The target is RNA 2',3'-cyclic phosphodiesterase from the TACK group.

Target sequence: MPNKRYVKKNIMRTFVAIEVSDQNVLNSISHVQSELSIKAKPVELHNMHFTVQFLGEISEEMTRKISDALNSLEFTPFLISFVGIGVFPKPSFPRVIWIGTNEGVNELEKLAEMIRTKLSHLGFRPDKKFKPHVTIFRVKNKIEGISDKLEKFSSYSFGKQMIYEIKLKKSELTPDGPIYTDLLVVKGKK

Starting minibinder sequence: MSDETLKNLAMGVVFDKYESLLGEVDEEELFEDLLFVIENSGFSVEDEETRKRIREALLKEVKKFQ

Predicted structure:
Amino acid sequence: MPNKRYVKKNIMRTFVAIEVSDQNVLNSISHVQSELSIKAKPVELHNMHFTVQFLGEISEEMTRKISDALNSLEFTPFLISFVGIGVFPKPSFPRVIWIGTNEGVNELEKLAEMIRTKLSHLGFRPDKKFKPHVTIFRVKNKIEGISDKLEKFSSYSFGKQMIYEIKLKKSELTPDGPIYTDLLVVKGKK
Amino acid sequence: MSDETLKNLAMGVVFDKYESLLGEVDEEELFEDLLFVIENSGFSVEDEETRKRIREALLKEVKKFQ
Repeated sequence: MPNKRYVKKNIMRTFVAIEVSDQNVLNSISHVQSELSIKAKPVELHNMHFTVQFLGEISEEMTRKISDALNSLEFTPFLISFVGIGVFPKPSFPRVIWIGTNEGVNELEKLAEMIRTKLSHLGFRPDKKFKPHVTIFRVKNKIEGISDKLEKFSSYSFGKQMIYEIKLKKSELTPDGPIYTDLLVVKGKK
Repeated sequence: MSDETLKNLAMGVVFDKYESLLGEVDEEELFEDLLFVIENSGFSVEDEETRKRIREALLKEVKKFQ
């Protein structure tokens, strides 16, 4: 029997991410995940990140081209603060609950745009402007009362993190959630 | 492939779209992503009845809460 796997071999679901790694920020997120008391699936702390751009299913050859483009990136590390919670797509219809940013958000948006510009030369065109957010819950079933919780935490500070690297990541979706693997790390320059 | 496994994989594809802030969802793009995910999980996606079942599960998840 011929091997039918050759067409799908070496194709990966990938995305460009900036990870949340500061332990004080992660502890604050964990605290709020418990405090919110909602029936939604908490995102695991080691999976916390900004998604700069989801790239979809890409070949090994395209992955190398993406890696070369990202390796040419130059940026100065910067500090960012995490503040407040929000939902997508909207409070009456939440599918994901996320935390936002305040201090350093302009620098983060500039970095995301630099990345998106480099990737646009390879044919990747995001549909929407980058809106910095880190998902902390996935909502599997309808929940009620989210608006009161959004107001309660609208100015809550989760702390700060120095942003000095970006990553290309592989996503393997399983019935129990995504498994992420690092494909590339690109550090900023002092 | 169980109905629960299919539902959970479809849900994951939809969450990726909301987490990525992708624009208006192209159902065909989501369907192709889900087919890839299912096949990568070790299940066949070639059978027409199976593809119909997968598309129905995806559409149900897309329309959830609407």

All structures and binding outcomes described here were computed, and none was measured.

Carrying asparagine in place of Ser41, the binder was predicted to attach more firmly than the starting design. Serine, in the second helix, had only grazed the target's Leu173, whereas asparagine made a hydrogen bond to that residue's backbone, probably because its amide reaches farther. The pose also shifted: the binder's Glu4 and Lys7 met the target's Lys140, and Lys7 bonded to Asn141, while the binder's Phe15 and Tyr18 lost some contacts. This mutant became the reference.

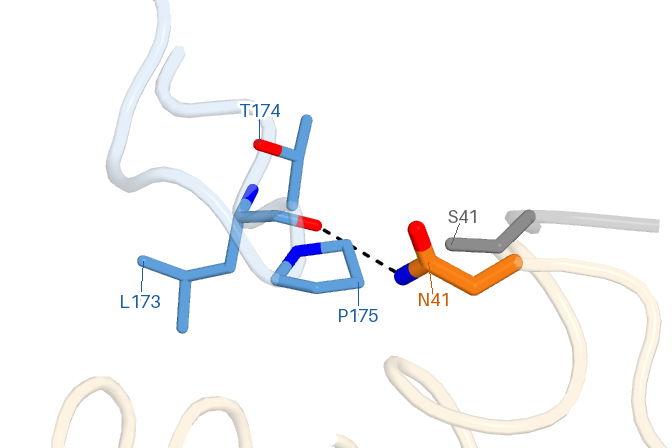
Asparagine in place of Ser41 near the target's Leu173, Thr174 and Pro175, with the old side chain gray, the new one orange and target residues blue. Dashes in these pictures mark polar contacts in a single prediction; the discussion ignores those that don't recur across predictions.

With leucine in place of Asp33, the target was engaged far worse in the model than by the reference. This second-helix aspartate had formed a salt bridge with the target's Arg13, despite lying near the like-charged Glu57. Leucine touched both residues but could pair with neither charge, and the pose moved, losing the Glu4 and Lys7 contacts. Relieving the repulsion apparently did not make up for putting a hydrocarbon between charged groups. Asp33 stayed.

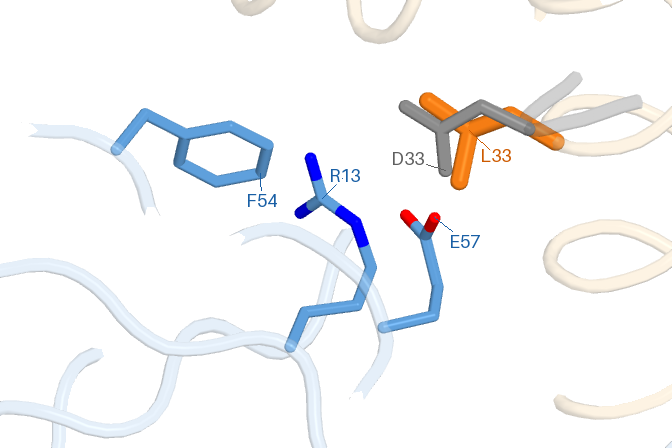
Leucine in place of Asp33, with the target's Arg13, Phe54 and Glu57.

The predicted effect of methionine in place of Leu9, together with proline in place of Val37, was that binding got much weaker. In the first helix, methionine kept leucine's contacts with the target's Thr174 and Pro175 and added Leu173. In the second, proline kept valine's contact with Leu173 but lost Arg13. Proline lacks the backbone hydrogen that a helix needs, which makes it the natural suspect, although neither mutation was tested alone. Both were dropped.

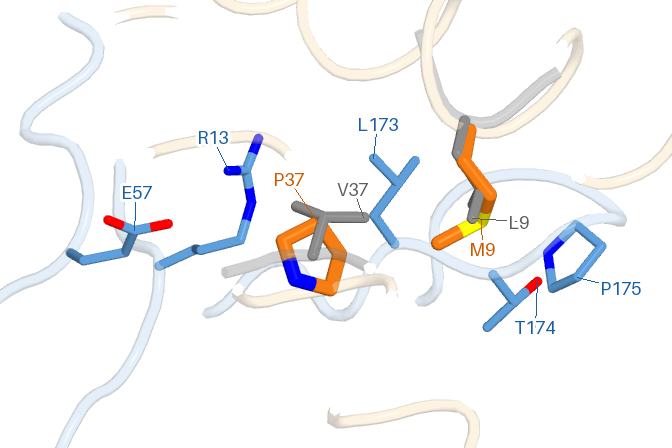
Methionine in place of Leu9 and proline in place of Val37, with the target's Arg13, Glu57, Leu173, Thr174 and Pro175.

With glutamate in place of Asp16 and arginine in place of Lys63, the modelled association seemed to improve. Glutamate, in the first helix, made the same salt bridge to the target's Arg13 and the same contact with Phe54 as aspartate had. Position 63, in the third helix, had no lasting target contact before or after. Elsewhere, the binder's Phe15 regained the target's Val139 and Lys140, and Tyr18 regained Pro89, while the Glu4 and Lys7 contacts disappeared. A longer acid might let the helix settle differently, but the contacts did not explain the gain or assign it to either mutation. Both joined Asn41 in the new reference.

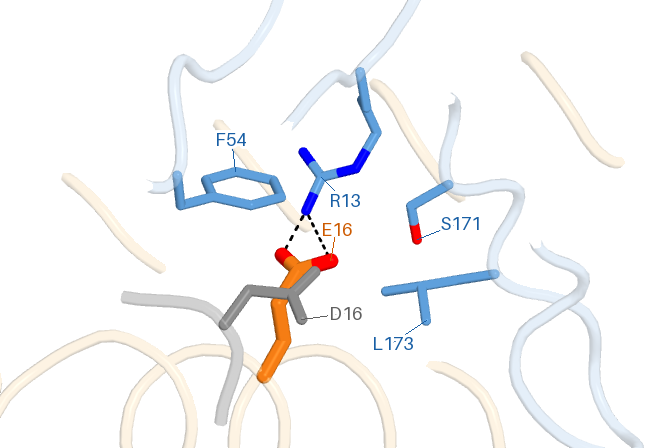
Glutamate in place of Asp16, with the target's Arg13, Phe54, Ser171 and Leu173.

The prediction for alanine in place of Phe36 was that it weakened binding. From the second helix, the ring had lain against the target's Lys8, Ile11, Arg13 and Glu57, while alanine only brushed Glu57. Long charged side chains have hydrocarbon stems that a ring can cover, and a methyl group was probably too small to do so. Phe36 was retained.

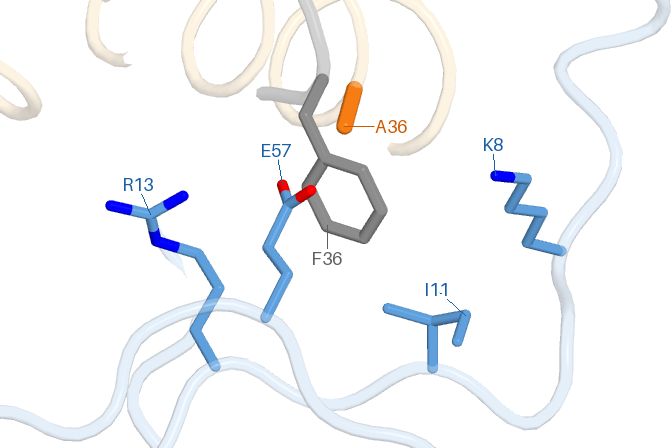
Alanine in place of Phe36, with the target's Lys8, Ile11, Arg13 and Glu57.

Carrying arginine in place of Leu9 and leucine in place of Phe15, the binder was expected to attach far less firmly. Leu9 had rested on the target's Thr174 and Pro175, and Phe15 on Arg95, Arg138, Val139 and Lys140. The mutant took a different pose, in which arginine paired with the target's Glu57 and Leu15 had no stable contact. Altering two hydrophobic supports of the first helix together may have unseated it, and the new salt bridge did not compensate. Neither mutation was kept.

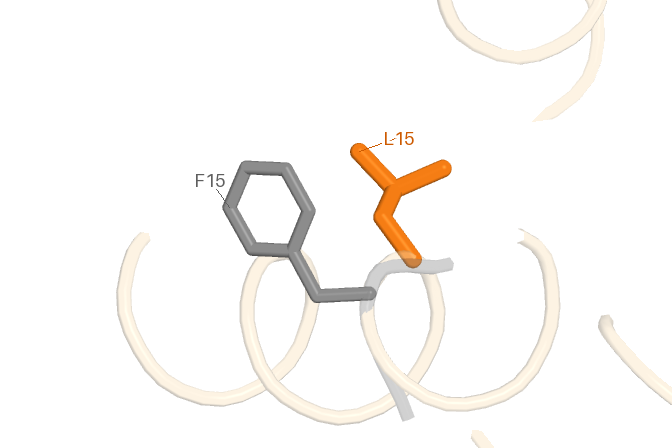
Leucine in place of Phe15, with the old binder laid onto the new pose and no target residue close enough to draw.

With lysine in place of Asn8, the target was predicted to be engaged about as well as by the reference. Asparagine, in the first helix, had touched the target's Pro175 and hydrogen-bonded to its backbone. Lysine kept the contact without the bond, suggesting that this bond contributed little, perhaps because water could replace it. The reference was unchanged.

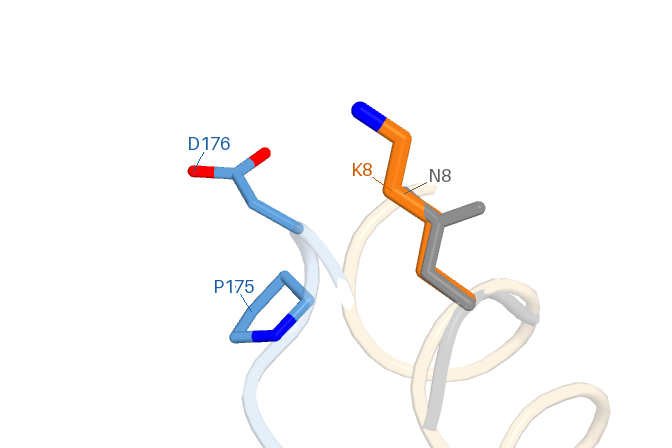
Lysine in place of Asn8, with the target's Pro175 and Asp176.

Alanine in place of Leu21 was expected to make binding neither stronger nor weaker. In the loop after the first helix, leucine had only skimmed the target's Phe88 and Lys128, and alanine sat just as lightly against Phe88 and His133. A side chain that buried so little presumably had little to lose. The mutation was not adopted.

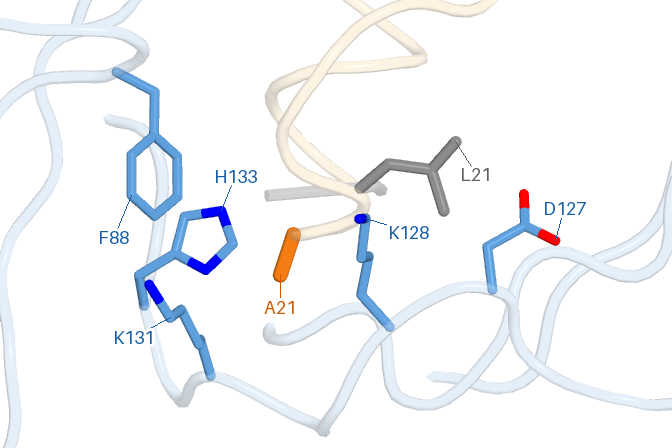
Alanine in place of Leu21, with the target's Phe88, Asp127, Lys128, Lys131 and His133.

With lysine in place of Asn8 and alanine in place of Ser20, the computed association seemed to hold. Lysine again touched the target's Pro175 without a hydrogen bond. At the end of the first helix, alanine gave up serine's contact with the target's Phe54 and lightly met Thr51 and His133. The serine hydroxyl thus appeared dispensable, although other contacts along the helix also rearranged. The reference stood.

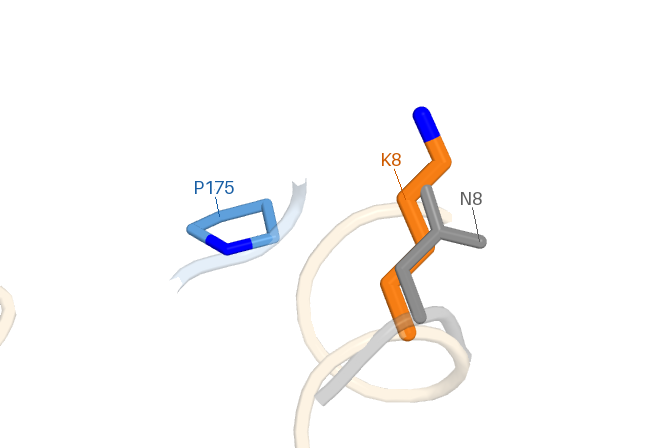
Lysine in place of Asn8, with the target's Pro175.

The model suggested that lysine in place of Asn8, combined with glutamate in place of Met11, left binding essentially unchanged. Position 8 behaved as before. Glutamate preserved methionine's contact from the first helix to the target's Lys140 and added a salt bridge to it. Such a pair can earn little at a protein surface, since both charges must give up water to form it. Neither mutation was carried forward.

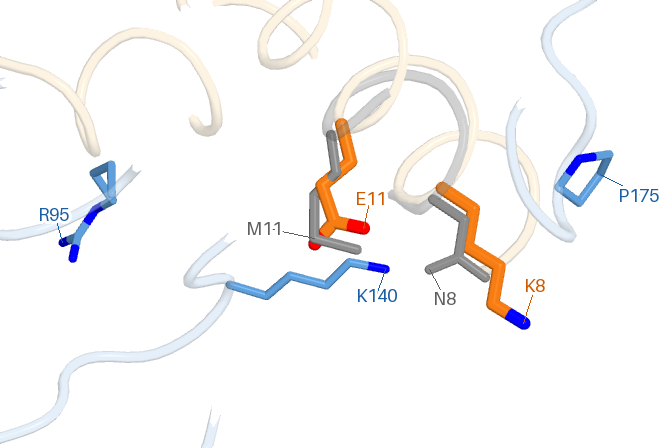
Glutamate in place of Met11 and lysine in place of Asn8, with the target's Arg95, Lys140 and Pro175.

Carrying lysine in place of Glu61 and leucine in place of Phe65, the binder was predicted to attach far less firmly, and no reliable pose emerged. Glu61, in the third helix, had held the target's Arg95 through a salt bridge and a backbone hydrogen bond. Phe65, in the tail, had touched the target's Phe93, Arg95, Asn141 and Lys142. Reversing the charge beside an arginine while removing the nearby ring plausibly undid this patch, though the new contacts could not be read. Both original residues stayed.

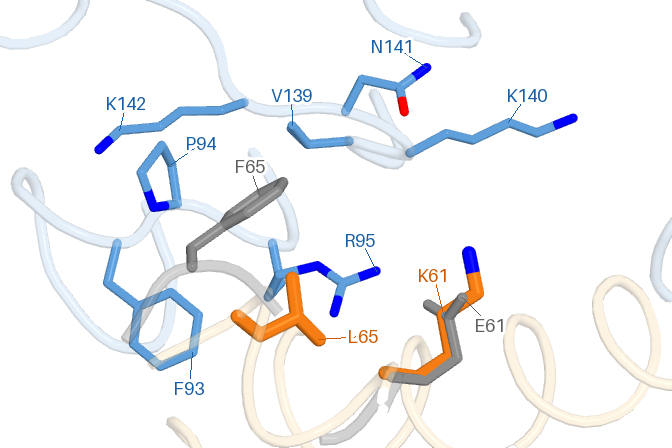
Lysine in place of Glu61 and leucine in place of Phe65, laid onto the reference pose, with the target's Phe93, Pro94, Arg95 and Val139 through Lys142.

With arginine in place of Lys17 and glutamate in place of Asp33, the target was engaged about as well in the model as by the reference. Arginine reached from the first helix to the target's Phe54, where lysine had made no lasting contact. In this reference Asp33 lay near the target's Glu57 without bridging to Arg13, and the longer glutamate restored that bridge. The Glu4 and Lys7 contacts also returned as Phe15 and Tyr18 lost some of theirs, so gains and losses may have cancelled. The reference was kept.

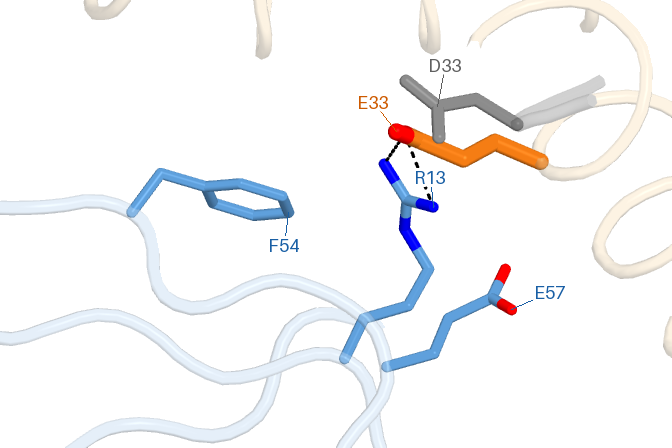
Glutamate in place of Asp33, with the target's Arg13, Phe54 and Glu57.

The effect of isoleucine in place of Leu22 and leucine in place of Asp33 was that predicted binding got weaker. Leu22, in the loop after the first helix, had rested against the target's Phe88 and Lys131, while isoleucine met Phe54 instead. Leu33 touched the target's Arg13, but the binder's Val37 lost its contact there. The result agreed with the earlier hint that position 33 preferred an acid, although the loop mutation could have contributed. Both were discarded.

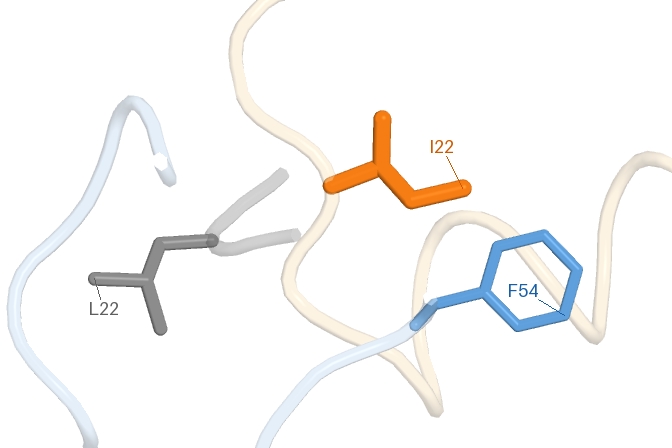
Isoleucine in place of Leu22, with the old binder laid onto the new pose and the target's Phe54 drawn.

With isoleucine in place of Phe15 and phenylalanine in place of Leu21, the predicted association seemed to hold. Isoleucine kept only the target's Arg138 among the ring's former partners. Meanwhile Phe21 turned leucine's glancing contacts into fuller ones with the target's Phe88, Lys128 and Lys131. Either the new ring offset the lost one or Phe15 mattered less than its contacts implied. The pair was not adopted.

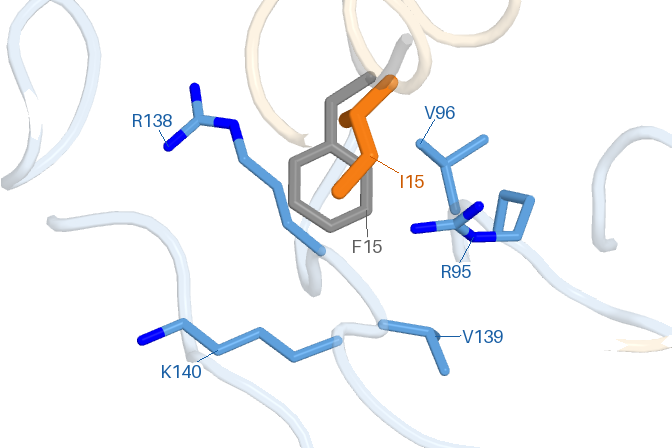
Isoleucine in place of Phe15, with the target's Arg95, Val96, Arg138, Val139 and Lys140.

The prediction for phenylalanine in place of Tyr18 and leucine in place of Glu19 was that they greatly weakened binding, with no trustworthy pose found. In the first helix, Tyr18 had nestled against the target's Phe88, Pro89, Arg95 and Val96. Glu19 had formed a salt bridge with Arg138, a backbone hydrogen bond with His133 and a contact with Thr135. Phenylalanine preserves the ring, whereas leucine removes a charge, so losing the acid seemed the likelier cause, but the tyrosine hydroxyl was never tested separately. Neither mutation was retained.

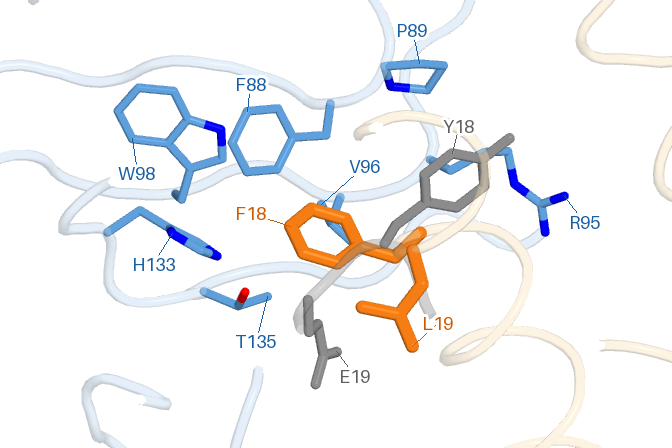
Phenylalanine in place of Tyr18 and leucine in place of Glu19, laid onto the reference pose, with target residues including Phe88, Arg95, His133 and Thr135.

Carrying leucine in place of Phe65 and lysine in place of Gln66, the binder was expected to attach less firmly. Leucine kept only the target's Arg95, losing Phe93, Asn141 and Lys142, and lysine lost glutamine's contact with Phe93. The tail probably suffered from less aromatic packing, from added positive charge near a basic surface, or from both. The Glu4 and Lys7 contacts reappeared, but having accompanied better, equal and worse predictions, they were a poor guide. The reference stayed as it was.

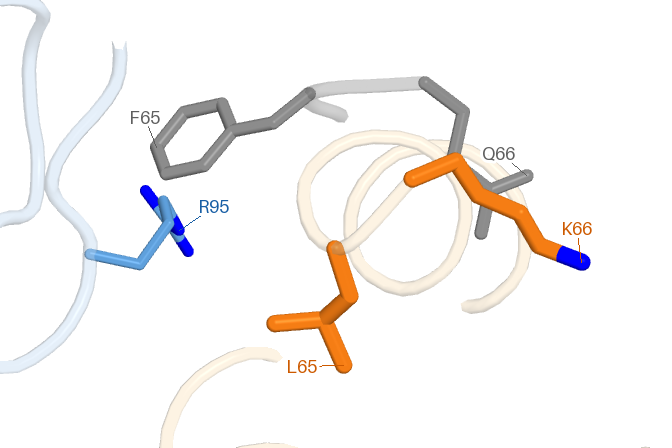
Leucine in place of Phe65 and lysine in place of Gln66, with the old binder laid onto the new pose and the target's Arg95 drawn.

The best design overall therefore had glutamate in place of Asp16, asparagine in place of Ser41 and arginine in place of Lys63. It was predicted to bind better than the starting design, with a confidently modelled interface.

Final sequence: MSDETLKNLAMGVVFEKYESLLGEVDEEELFEDLLFVIENNGFSVEDEETRKRIREALLKEVRKFQ

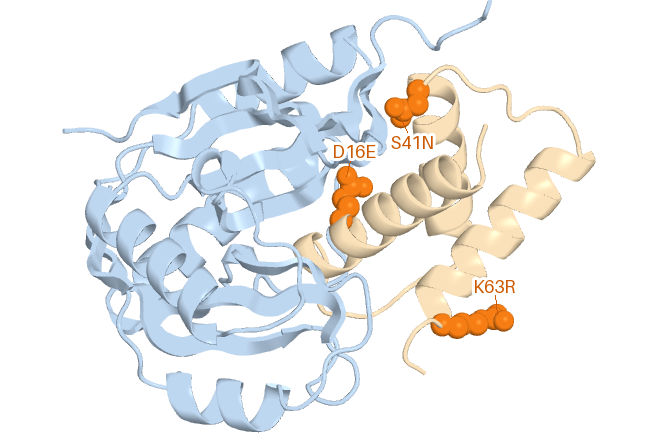
The whole final complex, with the target pale blue, the binder pale orange and the side chains that differ from the start as orange spheres.

Against this target, the predictions favored acids facing arginines: the binder's Glu16 and an acid at position 33 near the target's Arg13, Glu19 at Arg138, and Glu61 at Arg95. They also favored a large ring at binder position 36, beside the target's Ile11 and Arg13, and asparagine at 41 to reach the backbone of the target's Leu173. Hydrophobic support came from the binder's Leu9 at the target's Pro175, Phe15 at Arg138 through Lys140, Tyr18 and Leu22 at Phe88, Val37 at Leu173, and Phe65 at Phe93. Positions 33, 36 and 41 had the firmest evidence, since each was mutated alone.

Binder positions 8, 11, 17, 20 and 21 tolerated the replacements tried, and added contacts there brought no predicted gain. The predictions argued against leucine at 33 and alanine at 36. From paired mutations only, they also argued against proline within the second helix, changing Leu9 and Phe15 together, removing the acids at 19 or 61, and giving up the ring at 65.